# Side-chain edits in a minibinder against ribosomal protein uL22

The target is large ribosomal subunit protein uL22: MSKALLRFVRLSPTKARLIARQIQGMNAELAIASLEFTPNKAARVLSKVVASAVANGSLDAKSALIVSCRVDAGPVLRRSIPRAKGRATAIRKPTSHVFVEVAEGKEMKSSKSHKKNQAEGK

The starting minibinder is: DDDDDDDDDEDDEDIILQIFLALIRFKNEIAKALKKLEDDGSDDKKEKEELEEQLEELERNIERHKRELKEMKDQ

The two are predicted to dock like this:
């Protein structure tokens, strides 16, 4: 099992959770590629986190399964935008913490071993 | 210019639709890879089986995303 955490990412947690829900249970290679084809910032970030989780465990993305993809709300960054009359408007910039766990083991496909030629088992 | 938050305003339906379309594009890429193996006359059955597994997983995920889109429209 391998994991990656990316904290303080400038993403809306709500949007990121939608994407995390869609990729949960997917093969990691499939998820990474699908997210890279998605023209969405949250998708690109999640793709990187999944790739990092795979790399952290030195797993083969072809055989890695996304066990958990979770997005926690981080601190909301508060910025002020100058306005006319010298007033400043508070702008909320949400952040997220993206947590991905991947595991080798083919949970969505019967037990394929490291090489995955067929259901040959070990 | 260095702010990356303009994507955060997309509708939930748009996000799921974008993922659905991305899965279809990825399916096409896998189909291209399978055709290339066939054109090369490769005996690499491992690669072919891996691509077929990915295609099956993509089809399952495409169906799941399609259902999610329908559920959101039914709200």
């Amino acid at each position: 099992m391998s994991k990656a955490l990316l904290r303080f990412v400038r993403l809306s947690p709500t949007k990121a959770r939608l994407i995390a829900r869609q990729i949960q249970g997917m093969n990691a290679e499939l998820a990474i590629a699908s997210l890279e084809f998605t023209p969405n910032k949250a998708a690109r970030v999640l793709s990187k986190v999944v790739a990092s989780a795979v790399a952290n465990g030195s797993l083969d993305a072809k055989s890695a399964l996304i066990v958990s993809c979770r997005v926690d709300a981080g601190p909301v960054l508060r910025r002020s935008i100058p306005r006319a009359k010298g007033r400043a408007t508070a702008i909320r910039k949400p952040t997220s913490h993206v947590f991905v766990e991947v595991a080798e083991g083919k949970e969505m496909k019967s037990s394929k071993s490291h090489k995955k030629n067929q259901a040959e088992g070990k | 210019d260095d702010d990356d938050d303009d994507d955060d305003d997309e509708d939930d339906e748009d996000i799921i639709l974008q993922i659905f379309l991305a899965l279809i594009r990825f399916k096409n890429e896998i189909a291209k890879a399978l055709k290339k193996l066939e054109d090369d006359g490769s005996d690499d059955k491992k690669e072919k089986e891996e691509l077929e597994e990915q295609l099956e997983e993509l089809e399952r995920n495409i169906e799941r995303h399609k259902r999610e889109l329908k559920e959101m429209k039914d709200q």

All structures and effects on binding described here come from computational prediction, and none from laboratory measurement.

## Along the binder's helices

The first candidate, carrying D4G, Q18K, L23A and L58P, is predicted to engage the target less strongly than the starting sequence, which remains the working design. Neither adopts a reliable bound position, so contacts cannot explain the difference, although proline may disturb helix 2.

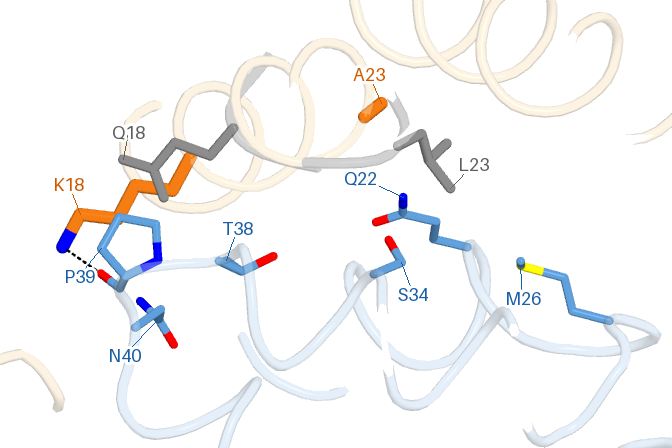
Binder edits Q18K and L23A, with old side chains in gray and new ones in orange, are shown with target Q22, M26, S34, T38, P39 and N40 in blue. Only one of the repeated predictions is pictured each time, with dashes for its possible hydrogen bonds; the text follows the consensus of the predictions, so the two can differ.

With I16M and L21M, both in helix 1, predicted binding holds about steady. Binder M16 only grazes target R21 and Q22, while binder M21 finds no lasting partner. Neither edit is kept.

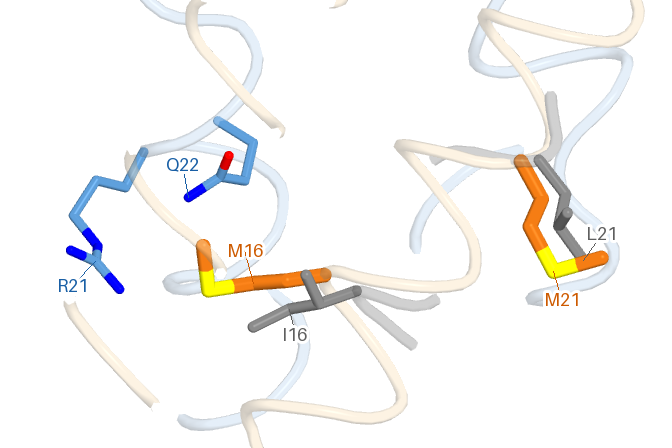
I16M and L21M are shown with target R21 and Q22.

Should Q18Y, N61E and E68L be adopted, the target is expected to be held more weakly. The edits span both helices, but the complex remains too uncertain to assign a cause, and the candidate is dropped.

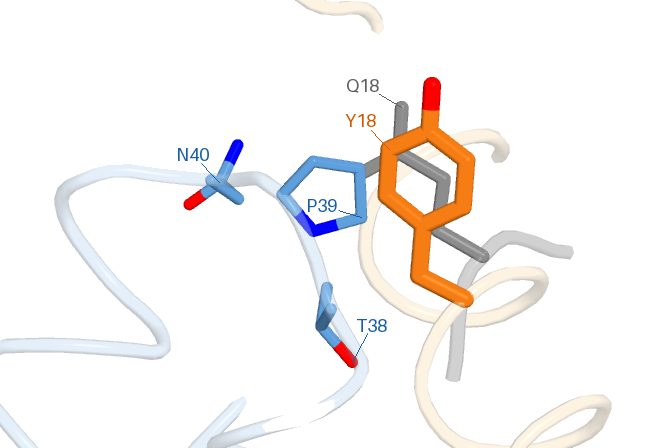
Q18Y is shown with target T38, P39 and N40.

Against the target, the I15F and L23Y candidate is predicted to perform worse than the working design. Both edits replace aliphatic side chains in helix 1 with larger aromatic ones. No dependable binding mode emerges, and the starting sequence stays.

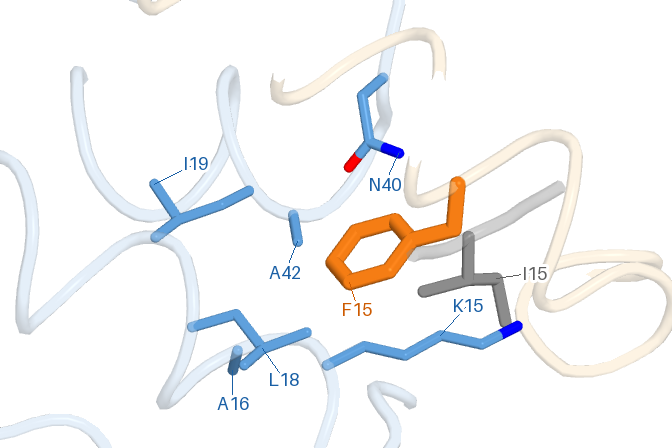
I15F is shown with target K15, L18, I19 and N40, with the old binder superimposed on the new pose.

Introduced into the binder, I19M and Q54R improve the predicted affinity, and a defined interface appears. In helix 1, M19 rests against target L35. In helix 2, R54 forms a salt bridge with target E29, hydrogen bonds to target N27 and the backbone of target K62, and lies against target L30 and K62. Flexible, nonpolar methionine suits a leucine neighbour, while arginine offers reach and a positive charge to an acidic one. Either edit may drive the gain, and both enter the working design.

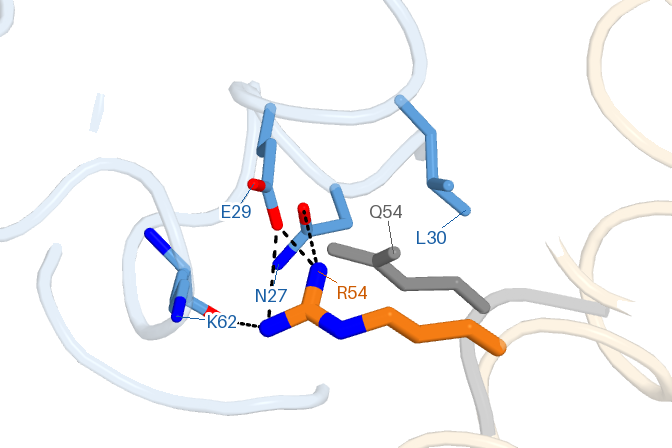
Q54R is shown with target N27, E29, L30 and K62.

The candidate combining D7E, D12W, I15Y and R54A is, by prediction, probably a worse binder, and is set aside. In the working design, loop residue D7 pairs with target K15, D12 touches target L18, and I15 lies against target K15, L18 and I19. After the edits, the binder has no settled position. Alanine cannot reproduce the polar bonds of binder R54, and the new rings may crowd the start of helix 1.

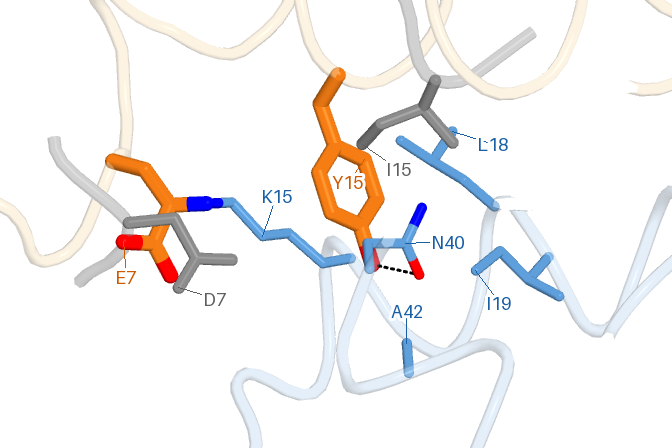
I15Y and D7E are shown with target K15, L18, I19 and N40.

## The target surface around L35, P39 and E29

The E10M and Q18Y candidate is modelled to engage the target more strongly than the working design, and replaces it. In the binder's N-terminal loop, M10 keeps the backbone hydrogen bond to target K15 and adds contact with target P39. Binder Q18 touches target P39 and hydrogen bonds to N40, whereas Y18 gives up that bond and spreads across target F37, T38 and P39. Both edits plausibly help by covering nonpolar surface, and the earlier setback with Q18Y may reflect its different background and companions.

Elsewhere, binder D12 gains a salt bridge with target K15, and binder I15 and I16 reach target N40 and Q22, respectively. Binder A22, F26 and R54 lose their respective contacts with target T38, F37 and L30.

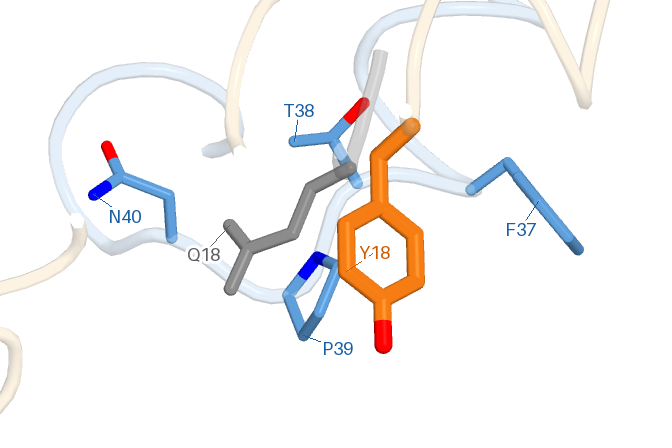
Q18Y is shown with target F37, T38, P39 and N40.

With M10W, L21I and N61S, predicted binding weakens sharply, and the edits are discarded. Beforehand, binder M10 covers target P39, binder L21 brushes target F37, and binder N61 lies against target M26. Afterwards, the complex is unresolved. Tryptophan may be too bulky or serine too short, and β-branched isoleucine favors a helix less than leucine does.

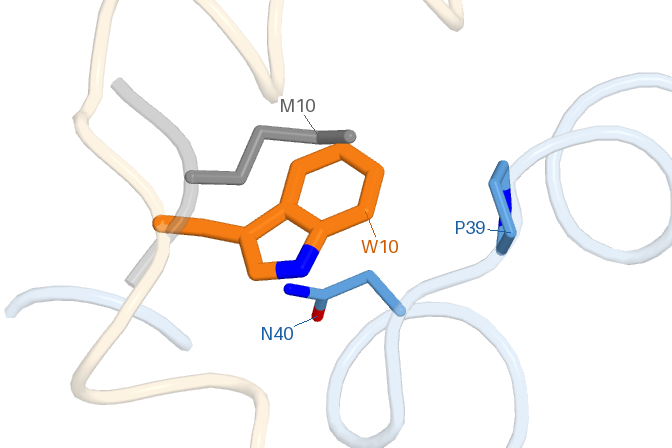
M10W is shown with target P39 and N40.

Should I16A, R54F, L58Y and R60A be adopted, the predicted hold on the target becomes far weaker. The edits remove the salt bridges from binder R54 to target E29 and from binder R60 to target E107. They also shorten binder I16, which contacts target L18 and Q22, and enlarge binder L58 beside target L30. Any of these could explain why the candidate no longer docks reliably, and none is retained.

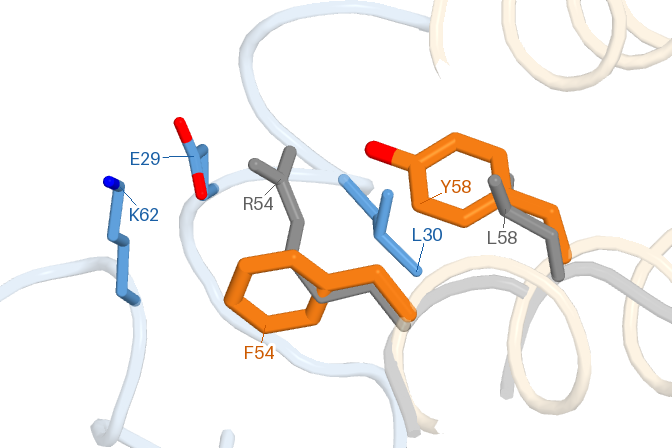
R54F and L58Y are shown with target E29, L30 and K62, with the candidate superimposed on the earlier pose.

Against the target, the D8E and M19Q candidate performs far worse in prediction, loses its defined placement and is rejected. Binder D8 has no persistent partner, whereas binder M19 sits against target Q22 and L35. The likelier cause is therefore M19Q, which puts a polar amide where a nonpolar side chain meets leucine, although that edit is not tested alone.

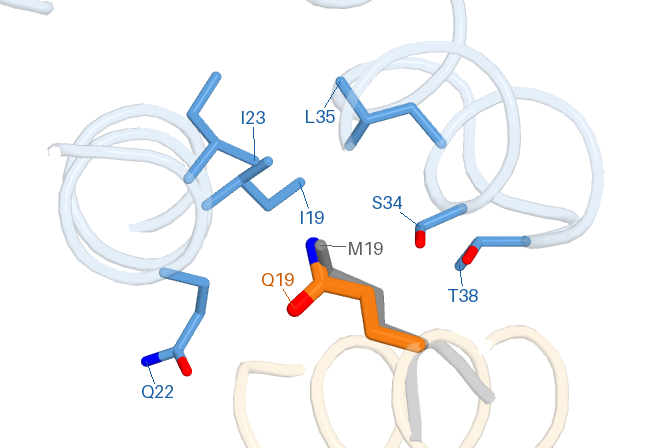
M19Q is overlaid on the earlier pose with target Q22, S34 and L35 among the residues drawn.

## The target stretch from M26 to L35

Introduced together, D11S, S42K, E49R and N61E give a better computed affinity and are carried forward. Their own contacts explain little: binder position 11 still skims target K15, positions 42 and 49 still lack stable partners, and position 61 still rests on target M26. Elsewhere, binder F26 meets target E29 and binder H65 hydrogen bonds to target Q22, while binder E53 loses a salt bridge with target K106. The benefit may thus be indirect.

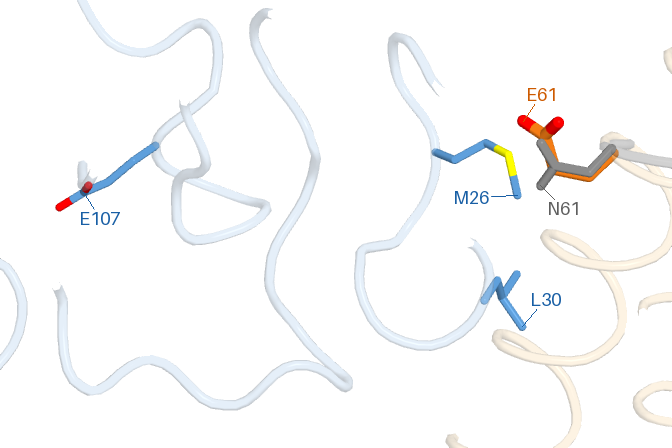
N61E is shown with target M26, L30 and E107.

Prediction marks the M19K and E61F candidate as probably a much worse binder, and it is not kept. Binder M19 contacts target Q22, S34 and L35, and binder E61 contacts target M26, but their replacements cannot be placed with confidence. Burying a lysine charge beside leucine would be costly, which agrees with the M19Q result, though the new phenylalanine may contribute.

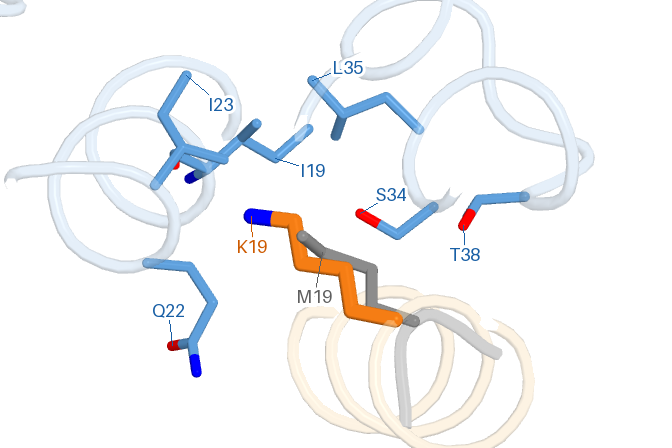
M19K is shown with target I19, Q22, I23, S34, L35 and T38, overlaid on the earlier pose.

The D5L, F26M and L58A candidate is predicted to engage the target more strongly, and becomes the working design. Binder M26 preserves the phenylalanine's contacts with target E29 and L30 and extends to A33. Binder A58 still touches target L30, which binder L23 now reaches too, while the previously unengaged loop position 5 just brushes target K41. Slimmer side chains may let the helices settle around target L30, but the credit cannot be divided.

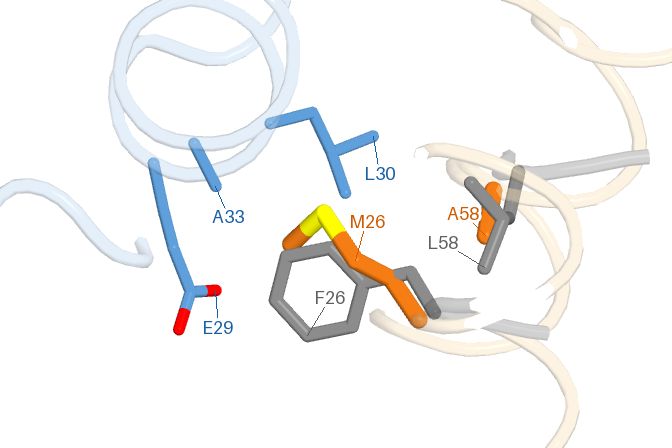
F26M and L58A are shown with target E29, L30 and A33.

## Target N27 and Q22, and the binder's N-terminal loop

With L21I, E57P, E61K and R64E, modelled binding weakens greatly and the binder shifts, so the working design stands. Binder P57 loses the glutamate's hydrogen bond to target N27 and may distort helix 2, while binder E64 loses the arginine's bond to the backbone of target Q22. Binder L23 also leaves target L30 and S34, and binder R54 leaves target K62.

New contacts evidently do not compensate. Binder I21 settles on target F37, binder K61 bonds to the backbone of target Q22 and Q24, and binder D7 and E68 form salt bridges with target K41 and R21, respectively.

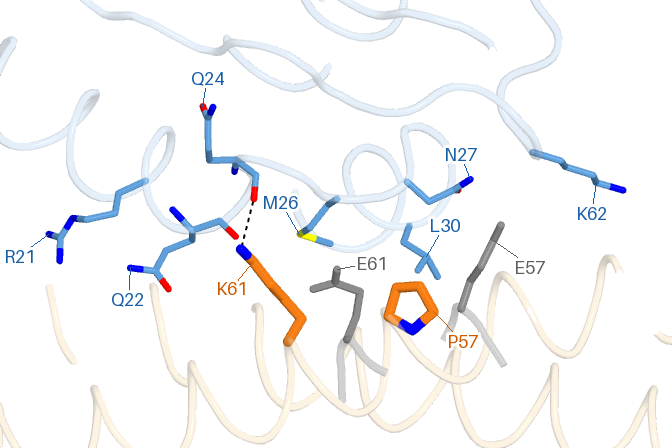
E61K and E57P are shown with target Q22, Q24, M26 and N27.

Should I16M and E57M be adopted, the target is predicted to be held more weakly, so both are left out. Binder position 16 touches target Q22 with either side chain. Position 57 exchanges its hydrogen bond to target N27 for simple packing, which suggests that this amide prefers a polar partner.

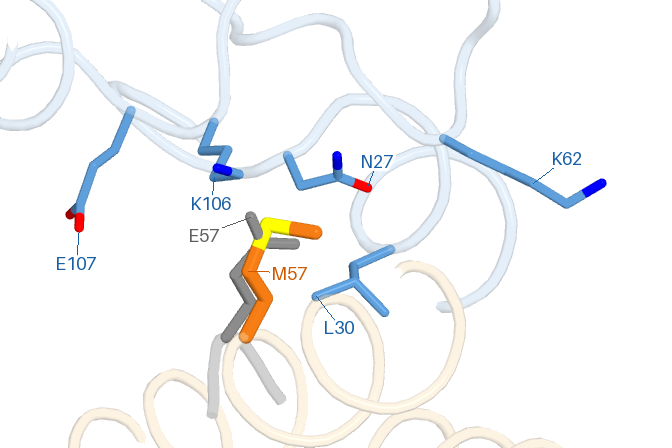
E57M is shown with target N27, L30 and K62.

Against the target, the D2Q, M10N, E57L and E61M candidate is computed to perform far worse, and is discarded. Binder Q2 loses the backbone hydrogen bond to target K93. Binder N10 retains its backbone bond to target K15 but no longer covers P39, and binder L57 only skims target N27 and L30, without hydrogen bonding. Since position 61 stays against target M26, the losses at the other sites offer the more plausible explanation.

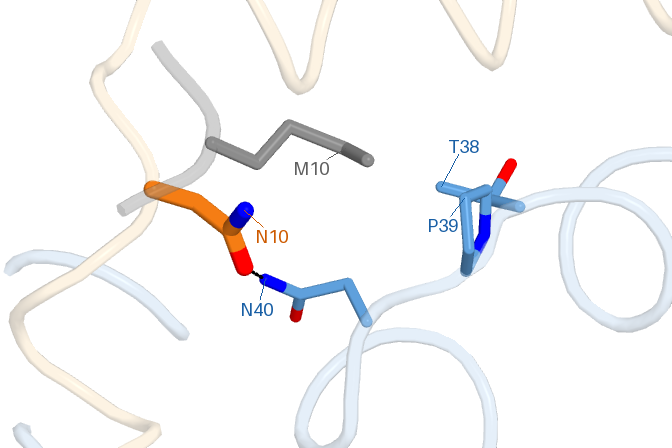
M10N is shown with target T38, P39 and N40.

Introduced into the binder, L5M, D8L and I16L lower the predicted affinity and are not retained. Binder positions 5 and 8 lose their faint contacts with target K41 and S12. Binder L16 keeps target Q22 and adds L18, but binder H65 stops packing against target Q22. The leucine's different branching may disturb the fit there, although the loop edits could also matter.

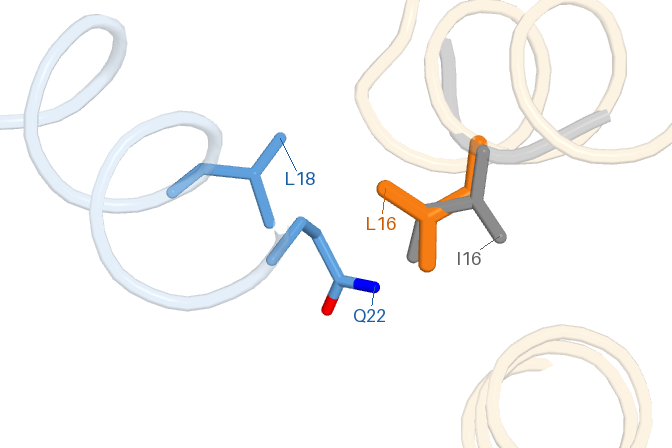
I16L is shown with target L18 and Q22.

The I16A and R64K candidate is predicted to be probably a far worse binder, and is dropped. Both edited residues contact target Q22 in the working design, I16 by packing and R64 by hydrogen bonding to its backbone, and the candidate has no dependable binding mode. Lysine preserves the charge but lacks arginine's broad donor group, and alanine has little reach, so the edits may loosen the same site from both helices.

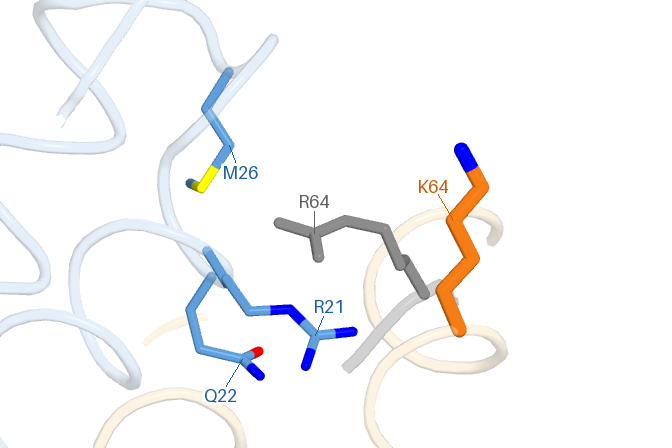
R64K is shown with target R21, Q22 and M26.

## The interface as a whole

The best design carries D5L, E10M, D11S, Q18Y, I19M, F26M, S42K, E49R, Q54R, L58A and N61E. It has a confidently modelled interface and is predicted to bind far better than the starting sequence.

Its sequence is: DDDDLDDDDMSDEDIILYMFLALIRMKNEIAKALKKLEDDGKDDKKEKRELEERLEEAEREIERHKRELKEMKDQ

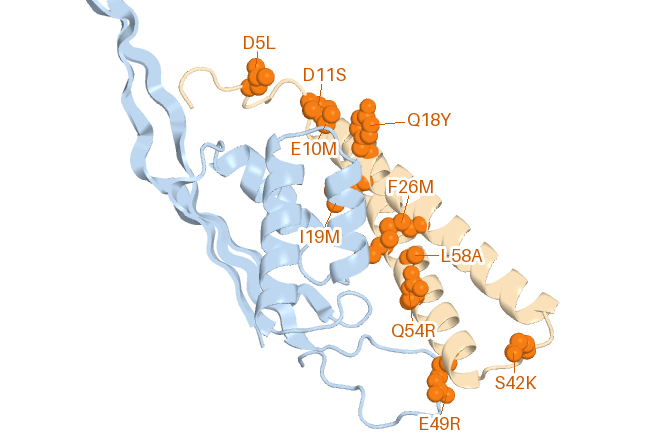
The final complex is shown with the target in pale blue, the binder in pale orange and side chains that differ from the start as orange spheres.

The predictions favor a largely nonpolar face on helix 1 and the loop before it. Binder I15 lies against target L18 and I19, binder M19 against target L35, and binder Y18 across target F37 to P39, with binder M10 also covering that proline. Around target L30, they favor binder L23, a flexible M26 and a small A58.

On helix 2, the predictions favor polar partners: binder R54 for target E29, binder E57 for target N27, and binder R64, H65 and E68 for target Q22, which binder I16 also contacts. Glutamate suits binder position 61 beside target M26. Nearer the N-terminus, acidic binder D4 and D12 pair with target K41 and K15.

Because every candidate combines edits, these preferences remain inferences. Within that limit, the predictions argue against polar or charged residues at binder position 19, tryptophan or asparagine at 10, alanine at 16, isoleucine at 21, nonpolar residues at 57, proline within helix 2, and replacement of the arginines at 54 and 64.